Side-chain recognition between a minibinder and the protease Prp

A binder that lies across helices, strands and loops must suit several kinds of chemistry at once. This site on the ribosomal processing cysteine protease Prp, from Bacillales, posed such a problem: its hydrocarbon side chains were interspersed with polar and charged groups, which give up favorable interactions with water when they are covered.

The target had this sequence: MIDVTISRNEAGLIHSFSISGHALFADRGKDIVCAGASAISVGAINAIHEMTGVVPETEIDYEEGLLRCVIPENLPAQEQEKIQVLLNGMYFQLKTIEEEYGRHIRITFKKQEVE

The starting design was a minibinder of 74 residues: SKEERFREFQAVITELAAAYVVLVLQYDAGEISLEEVERRLRAILEKHRRSTAYKQGEAMANYFLGALRAREAQ

In silico complex, binder last:
Amino acid sequence: MIDVTISRNEAGLIHSFSISGHALFADRGKDIVCAGASAISVGAINAIHEMTGVVPETEIDYEEGLLRCVIPENLPAQEQEKIQVLLNGMYFQLKTIEEEYGRHIRITFKKQEVE
Amino acid sequence: SKEERFREFQAVITELAAAYVVLVLQYDAGEISLEEVERRLRAILEKHRRSTAYKQGEAMANYFLGALRAREAQ
């Protein structure tokens, strides 16, 4: 199972996402879904940088997940608006995969934890 | 700089993700072997061996290969 987690802050804005899942339990559907999810998420990160100049915080860890991306805080409103369009676009592209391959990918929304 | 490190990350990760889409489809079609998929992904990594994002690229390639290897073991 590939797990996509999308976190929203108190204002309802997406502030981070992660894609994870164990490679040791892959089946035929997971390798293809992994390819699609990777292309969509990497493409979204690239588009954020190209269209806004914002450098998101990115991490890949083989043991814990495929990809994690965090949007910087306190961005100008115009750049934040563009990023939200791109991140919601990414979500709907991943949702298209989930609708066809729901045995292999699951999307979950969470609220950002405040400390 | 932070911008330079991110561009190196983009280069490695984008190339691997794009290659994997094509490679997994060719593998499923029986056009290439798992050994060939591994060879091509590792060739991409070697191209970026001096990148500040090399470890992240290696982690992504290993994730992709792990998915295919588990499938072949069945």

All structures and outcomes here came from a structure prediction model and were not tested experimentally. The binder met the target mainly through its first and third helices. Each trial made one substitution in the running best, initially the starting design, and was judged against it.

The first trial changed isoleucine 13 to tyrosine. In the binder's first helix, Ile13 rested against the target's Val42 and Ile60. The variant was a far poorer predicted binder and could not be placed reliably on the target. A large, rigid ring with a polar tip was probably ill suited to the space beside these aliphatic side chains.

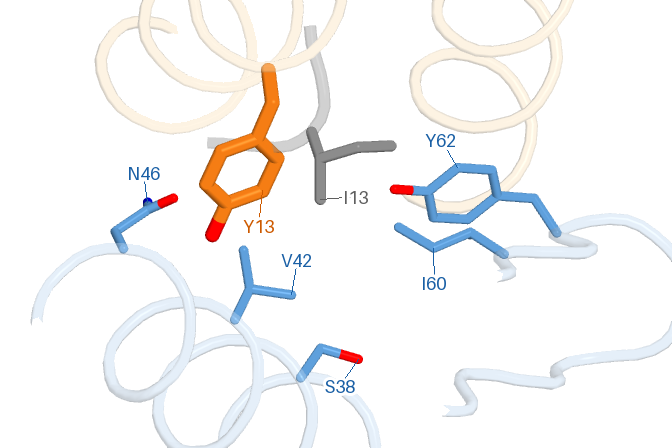
Isoleucine 13 to tyrosine, with the old side chain in gray, the new one in orange and target residues, including Val42, Asn46 and Ile60, in blue. In every panel, a dashed line is a polar contact in that particular model; only those that persist from model to model count as bonds in the text.

The second trial changed isoleucine 13 to methionine, again replacing the side chain that touched the target's Val42 and Ile60. This was predicted to weaken binding, and the arrangement of the complex was uncertain. Since methionine is also nonpolar, the result suggested that the compact, branched shape of isoleucine mattered along with its hydrophobicity.

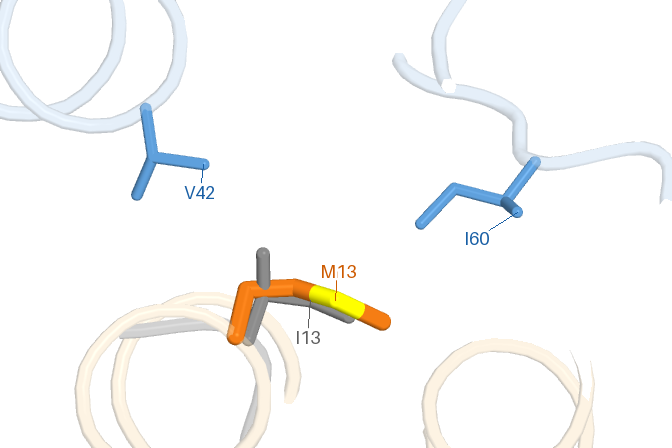
Isoleucine 13 to methionine, beside the target's Val42 and Ile60.

In the binder's third helix, the next trial changed alanine 67 to isoleucine. Ala67 had no consistent contact with the target. The substitution was predicted to improve binding, and the variant became the running best. Ile67 reached the target's Ala26, Lys30, Asp31 and Cys34, where a loop ran into a helix. Elsewhere, the binder's Tyr20 gained a hydrogen bond to the backbone of target Asp31, while the binder's Tyr63 lost some packing. The larger side chain probably filled space that a methyl group had left open.

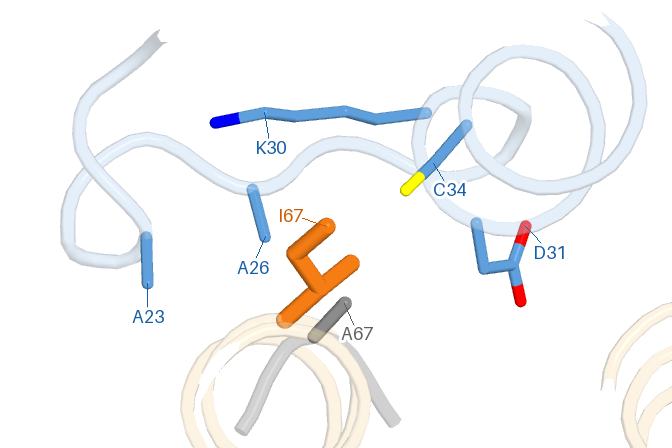
Alanine 67 to isoleucine, with the target's Ala23, Ala26, Lys30, Asp31 and Cys34.

With Ile67 carried forward, the fourth trial changed lysine 2 to phenylalanine. Lys2, at the beginning of the first helix, lay against the target's Val55. The variant was predicted to bind much more weakly, and no dependable model of its interface emerged. Lysine can lay its methylene groups on a nonpolar neighbor while keeping its charge in water, a dual role that phenylalanine presumably could not fill.

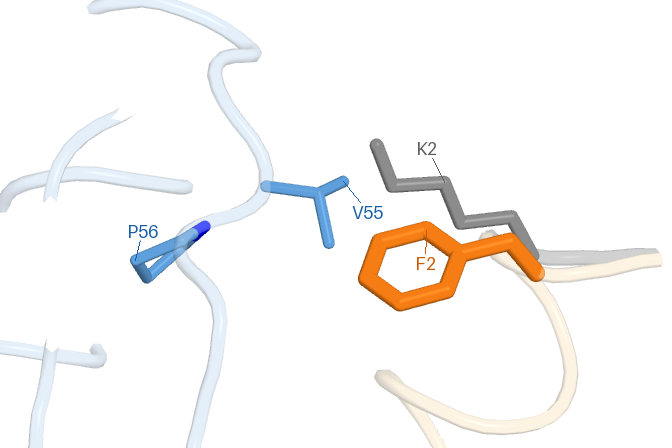
Lysine 2 to phenylalanine, overlaid on the earlier design's pose near the target's Val55 and Pro56.

The fifth trial repeated isoleucine 13 to tyrosine, now in the design carrying Ile67. The binder's Ile13 still touched the target's Val42 and Ile60. The substitution was again computed to be strongly unfavorable, leaving the binder's position in doubt. Added packing in the third helix apparently could not make up for a poor fit in the first.

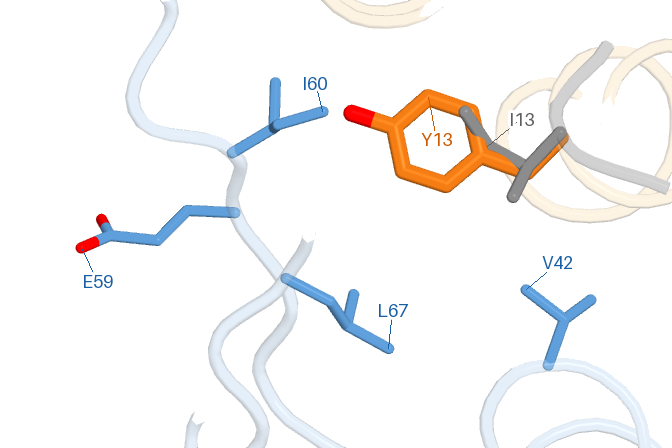
Isoleucine 13 to tyrosine, with the target's Val42, Glu59, Ile60 and Leu67.

Next came lysine 2 to methionine, at the binder's contact with target Val55. The result was a far poorer predicted binder with no well-defined placement. Methionine resembles lysine in being long and flexible, so ring bulk alone was unlikely to explain the phenylalanine result. Both substitutions removed a positive charge, which may have mattered, although the contacts showed no charged partner to account for it.

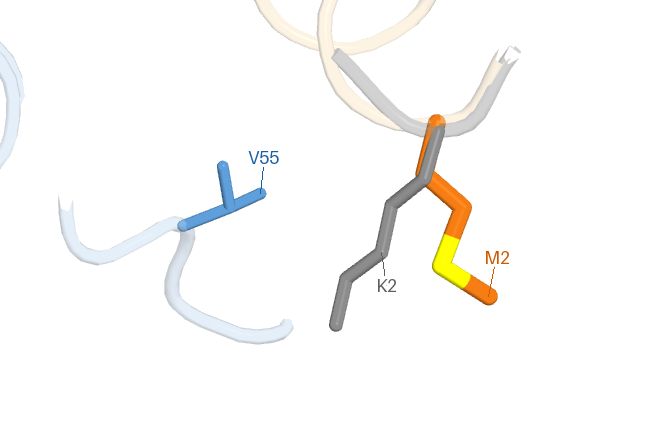
Lysine 2 to methionine, superimposed on the earlier design's pose beside the target's Val55.

The seventh trial changed glutamate 3 to histidine. In the first helix, Glu3 lay against the target's His49 and formed a hydrogen bond with it. Binding was predicted to be severely impaired, and the new contacts could not be assigned with confidence. A carboxylate is a good acceptor for a hydrogen bond from an imidazole ring, and a second imidazole probably reproduced neither its charge nor its geometry.

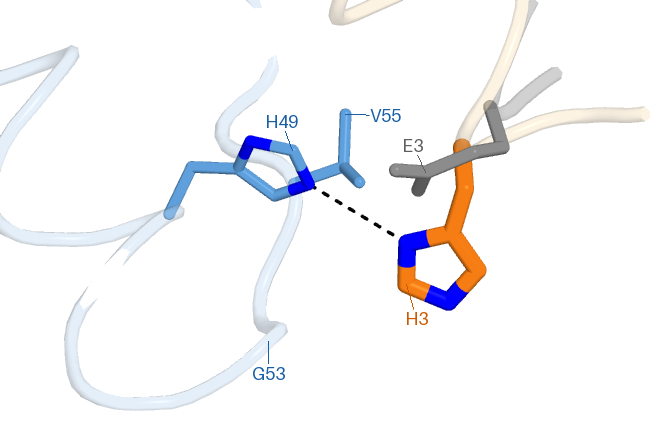
Glutamate 3 to histidine, with the target's His49, Gly53 and Val55.

The eighth trial changed alanine 59 to tryptophan in the third helix, where the alanine methyl group touched the target's Ile60 and Tyr62. This was predicted to weaken binding greatly, and the model settled on no reliable complex. Unlike the alanine formerly at binder position 67, Ala59 already sat against the target and probably had no room to grow into an indole.

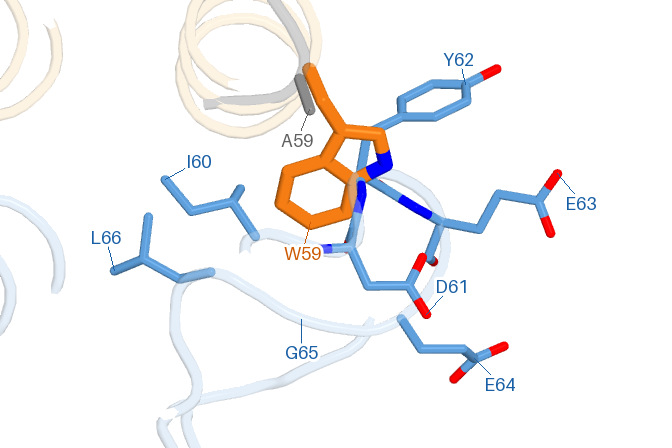
Alanine 59 to tryptophan, laid onto the earlier design's pose alongside target residues Ile60 through Leu66.

The ninth trial changed phenylalanine 9 to tryptophan. From the first helix, Phe9 contacted Thr58 and Ile60 on a target strand. The variant was predicted to bind more tightly and became the running best. Trp9 fitted against the target's Ile45, Thr58 and Leu67 and formed a hydrogen bond with Thr58. The binder's Gln56 also gained contacts along that strand, including a hydrogen bond to the backbone of target Ile60, while the binder's Ala17 lost touch with target Ser38. The indole probably suited this mixed surface because it combined a broad nonpolar face with an NH donor, which phenylalanine lacks.

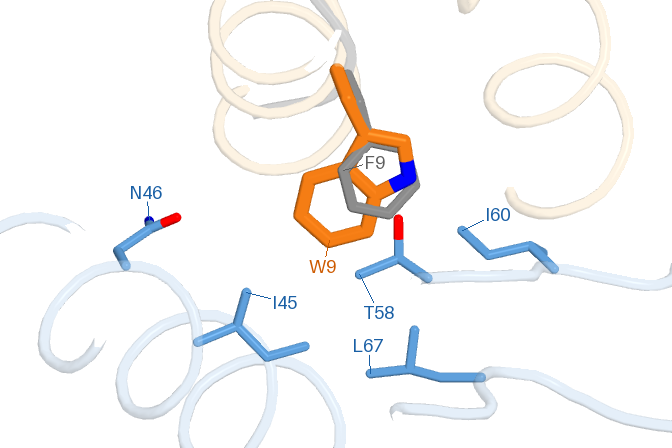
Phenylalanine 9 to tryptophan, among the target's Ile45, Asn46, Thr58, Ile60 and Leu67.

In the binder now carrying Trp9 and Ile67, the tenth trial changed tryptophan 9 to serine, replacing the ring that met the target's Ile45, Thr58 and Leu67. The substitution was computed to be highly unfavorable and gave no trustworthy binding geometry. Serine can also donate a hydrogen bond, but it was probably too short to reach the same partner or cover the surface that either aromatic residue had covered.

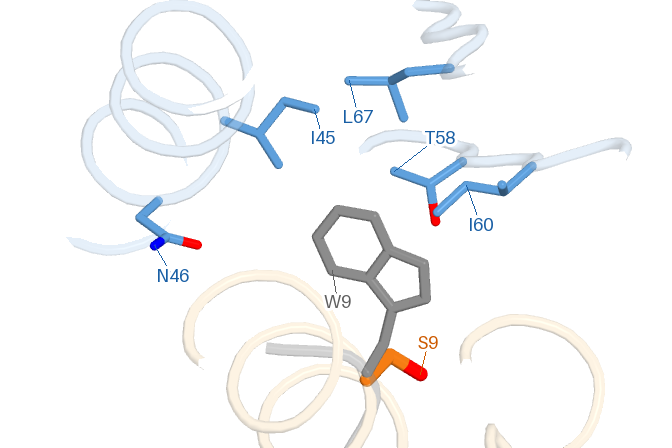
Tryptophan 9 to serine, overlaid on the earlier design's pose with the target's Ile45, Thr58, Ile60 and Leu67.

The eleventh trial changed arginine 71 to tryptophan, near the end of the third helix. Arg71 lay against the target's Arg28 and formed a salt bridge with its Asp31. Predicted binding was essentially unchanged, so the running best kept arginine. Trp71 spread along the target loop at Ala26, Asp27 and Arg28, while the binder's Ala70 lost contact with target Leu24 and the binder's Gln74 lost its hydrogen bond to the backbone of target Ala26. The new packing may have roughly balanced what was given up.

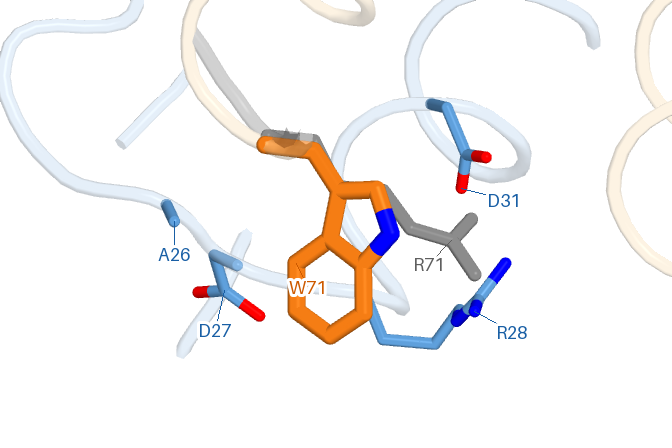
Arginine 71 to tryptophan, with the target's Ala26, Asp27, Arg28 and Asp31.

The twelfth trial changed arginine 71 to glutamate, reversing the charge of the side chain that touched target Arg28 and paired with target Asp31. This gave a better predicted binder, and Glu71 was carried forward. The contacts did not explain the gain, since the salt bridge disappeared and Glu71 sat near the like charge of Asp31. An acid may have suited the neighborhood of the target's positive Arg28 better than arginine or neutral tryptophan did, but no direct pairing appeared.

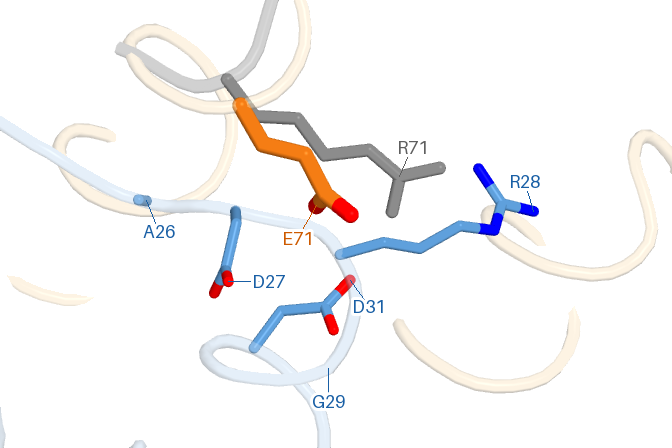
Arginine 71 to glutamate, near the target's Asp27, Arg28, Gly29 and Asp31.

The thirteenth trial changed isoleucine 67 to arginine. In the running best, the binder's Ile67 nestled among the target's Ala23, Lys30, Asp31 and Cys34. The substitution was predicted to impair binding. Arg67 formed a salt bridge with target Asp31 and also touched Ile2, Ala23, Ala26 and Cys34. The binder's Tyr20, however, moved its hydrogen bond from the backbone of Asp31 to the side chain and lost contact with Cys34. The ion pair probably did not repay the cost of confining a charged group and disturbing its neighbors.

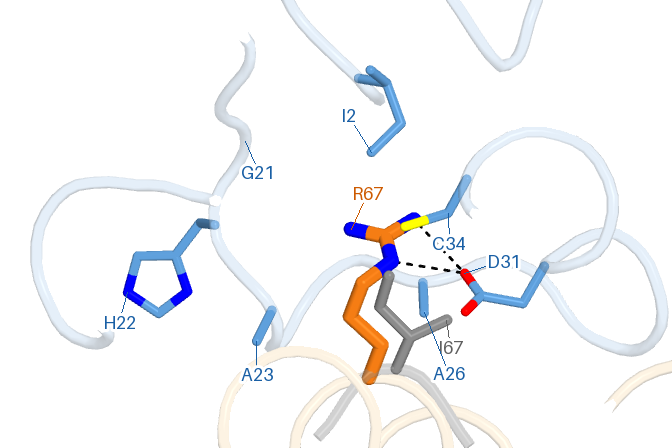
Isoleucine 67 to arginine, with the target's Ile2, Ala23, Ala26, Asp31 and Cys34.

Back in the first helix, the fourteenth trial changed glutamine 10 to leucine. Gln10 both touched the target's Asn46 and shared a hydrogen bond with it. The variant was predicted to bind far more weakly. Leu10 still touched Asn46 but could not form that bond, and the hydrogen bonds from binder Thr14 to Asn46 and from binder Trp9 to target Thr58 also vanished. Some packing was gained elsewhere, but apparently too little to compensate for depriving the target's amide of its polar partners.

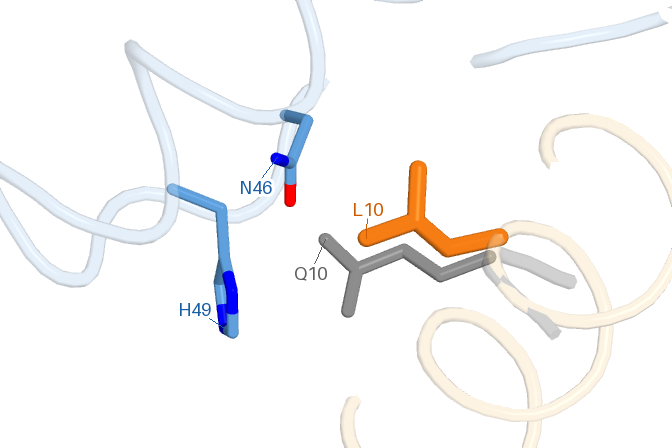
Glutamine 10 to leucine, beside the target's Asn46 and His49.

The fifteenth trial changed asparagine 62 to isoleucine in the third helix, where the binder's Asn62 leaned on the target's Tyr62. A much poorer predicted binder resulted, with its orientation on the target unresolved. The original contact offered no clear explanation, though a side chain branched close to the backbone may have fitted awkwardly against the ring.

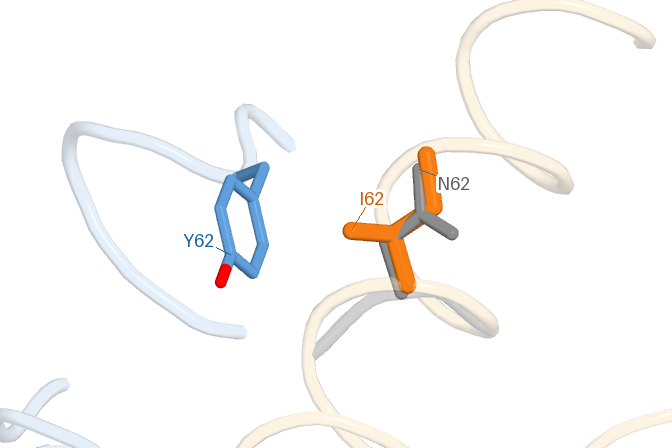
Asparagine 62 to isoleucine, superimposed on the earlier design's pose next to the target's Tyr62.

The sixteenth trial changed isoleucine 13 to tryptophan, at the first helix's contact with target Val42 and Ile60. This was predicted to weaken binding sharply. Trp13 met the target's Leu66 and Leu67 instead, and the binder's Trp9 lost both its contact with Leu67 and its hydrogen bond to target Thr58. The bond from binder Gln56 to the backbone of target Ile60 was lost too. The new indole probably crowded Trp9, one helical turn away. Together with tyrosine and methionine, it pointed to a position with strict demands on shape.

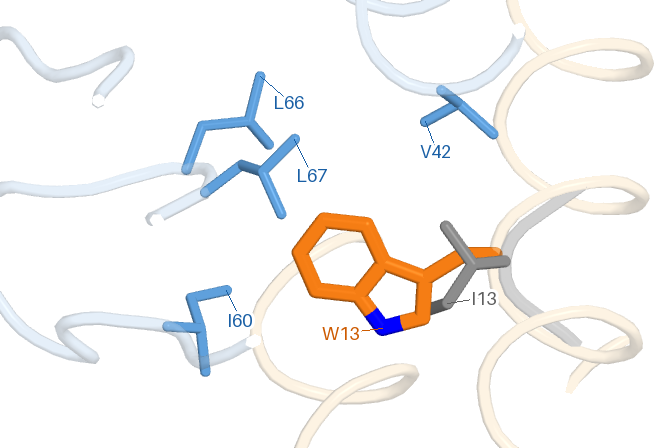
Isoleucine 13 to tryptophan, with the target's Val42, Ile60, Leu66 and Leu67.

The seventeenth trial changed phenylalanine 6 to aspartate. From the first helix, Phe6 covered the target's Ile45, His49, Val55 and Pro56. The substitution was computed to be very unfavorable, and the binder could no longer be positioned with any certainty. A short, strongly hydrated carboxylate was presumably a poor replacement for an aromatic ring on this largely nonpolar patch.

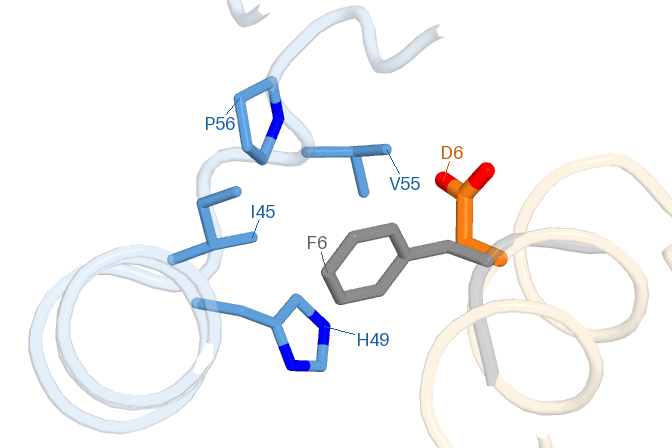
Phenylalanine 6 to aspartate, laid onto the earlier design's pose with the target's Ile45, His49, Val55 and Pro56.

The best design of the series combined phenylalanine 9 to tryptophan, alanine 67 to isoleucine and arginine 71 to glutamate. It was a far better predicted binder than the starting design, and its interface was modelled with confidence.

Its sequence was: SKEERFREWQAVITELAAAYVVLVLQYDAGEISLEEVERRLRAILEKHRRSTAYKQGEAMANYFLGILRAEEAQ

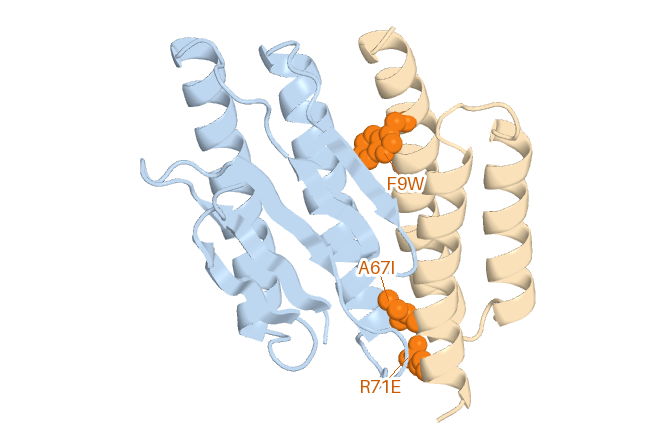
The whole final complex, with the target in pale blue, the binder in pale orange and the side chains that differ from the starting design as orange spheres.

Along the binder's first helix, the predictions favored an aromatic ring at position 6 over the target's nonpolar patch, tryptophan at 9 for packing and a hydrogen bond to target Thr58, and compact isoleucine at 13 against target Val42 and Ile60. Around this core they favored keeping Lys2, along with Glu3 and Gln10 as polar partners for the target's His49 and Asn46. Along the third helix they favored a small residue at 59, asparagine at 62, a branched hydrocarbon at 67 and, for less clear reasons, glutamate at 71. The binder's Tyr20, Gln56 and Tyr63 formed modelled hydrogen bonds to the target backbone, but were never varied.

The predictions disfavored bulky rings at binder positions 13 and 59, short polar residues at 6 and 9, arginine at 67, and nonpolar replacements at 2, 10 and 62. Neither added hydrophobicity nor a salt bridge to target Asp31 was a dependable guide to predicted affinity. On the whole, the computed preference was for side chains that fitted the available space while preserving the hydrogen bonds around them.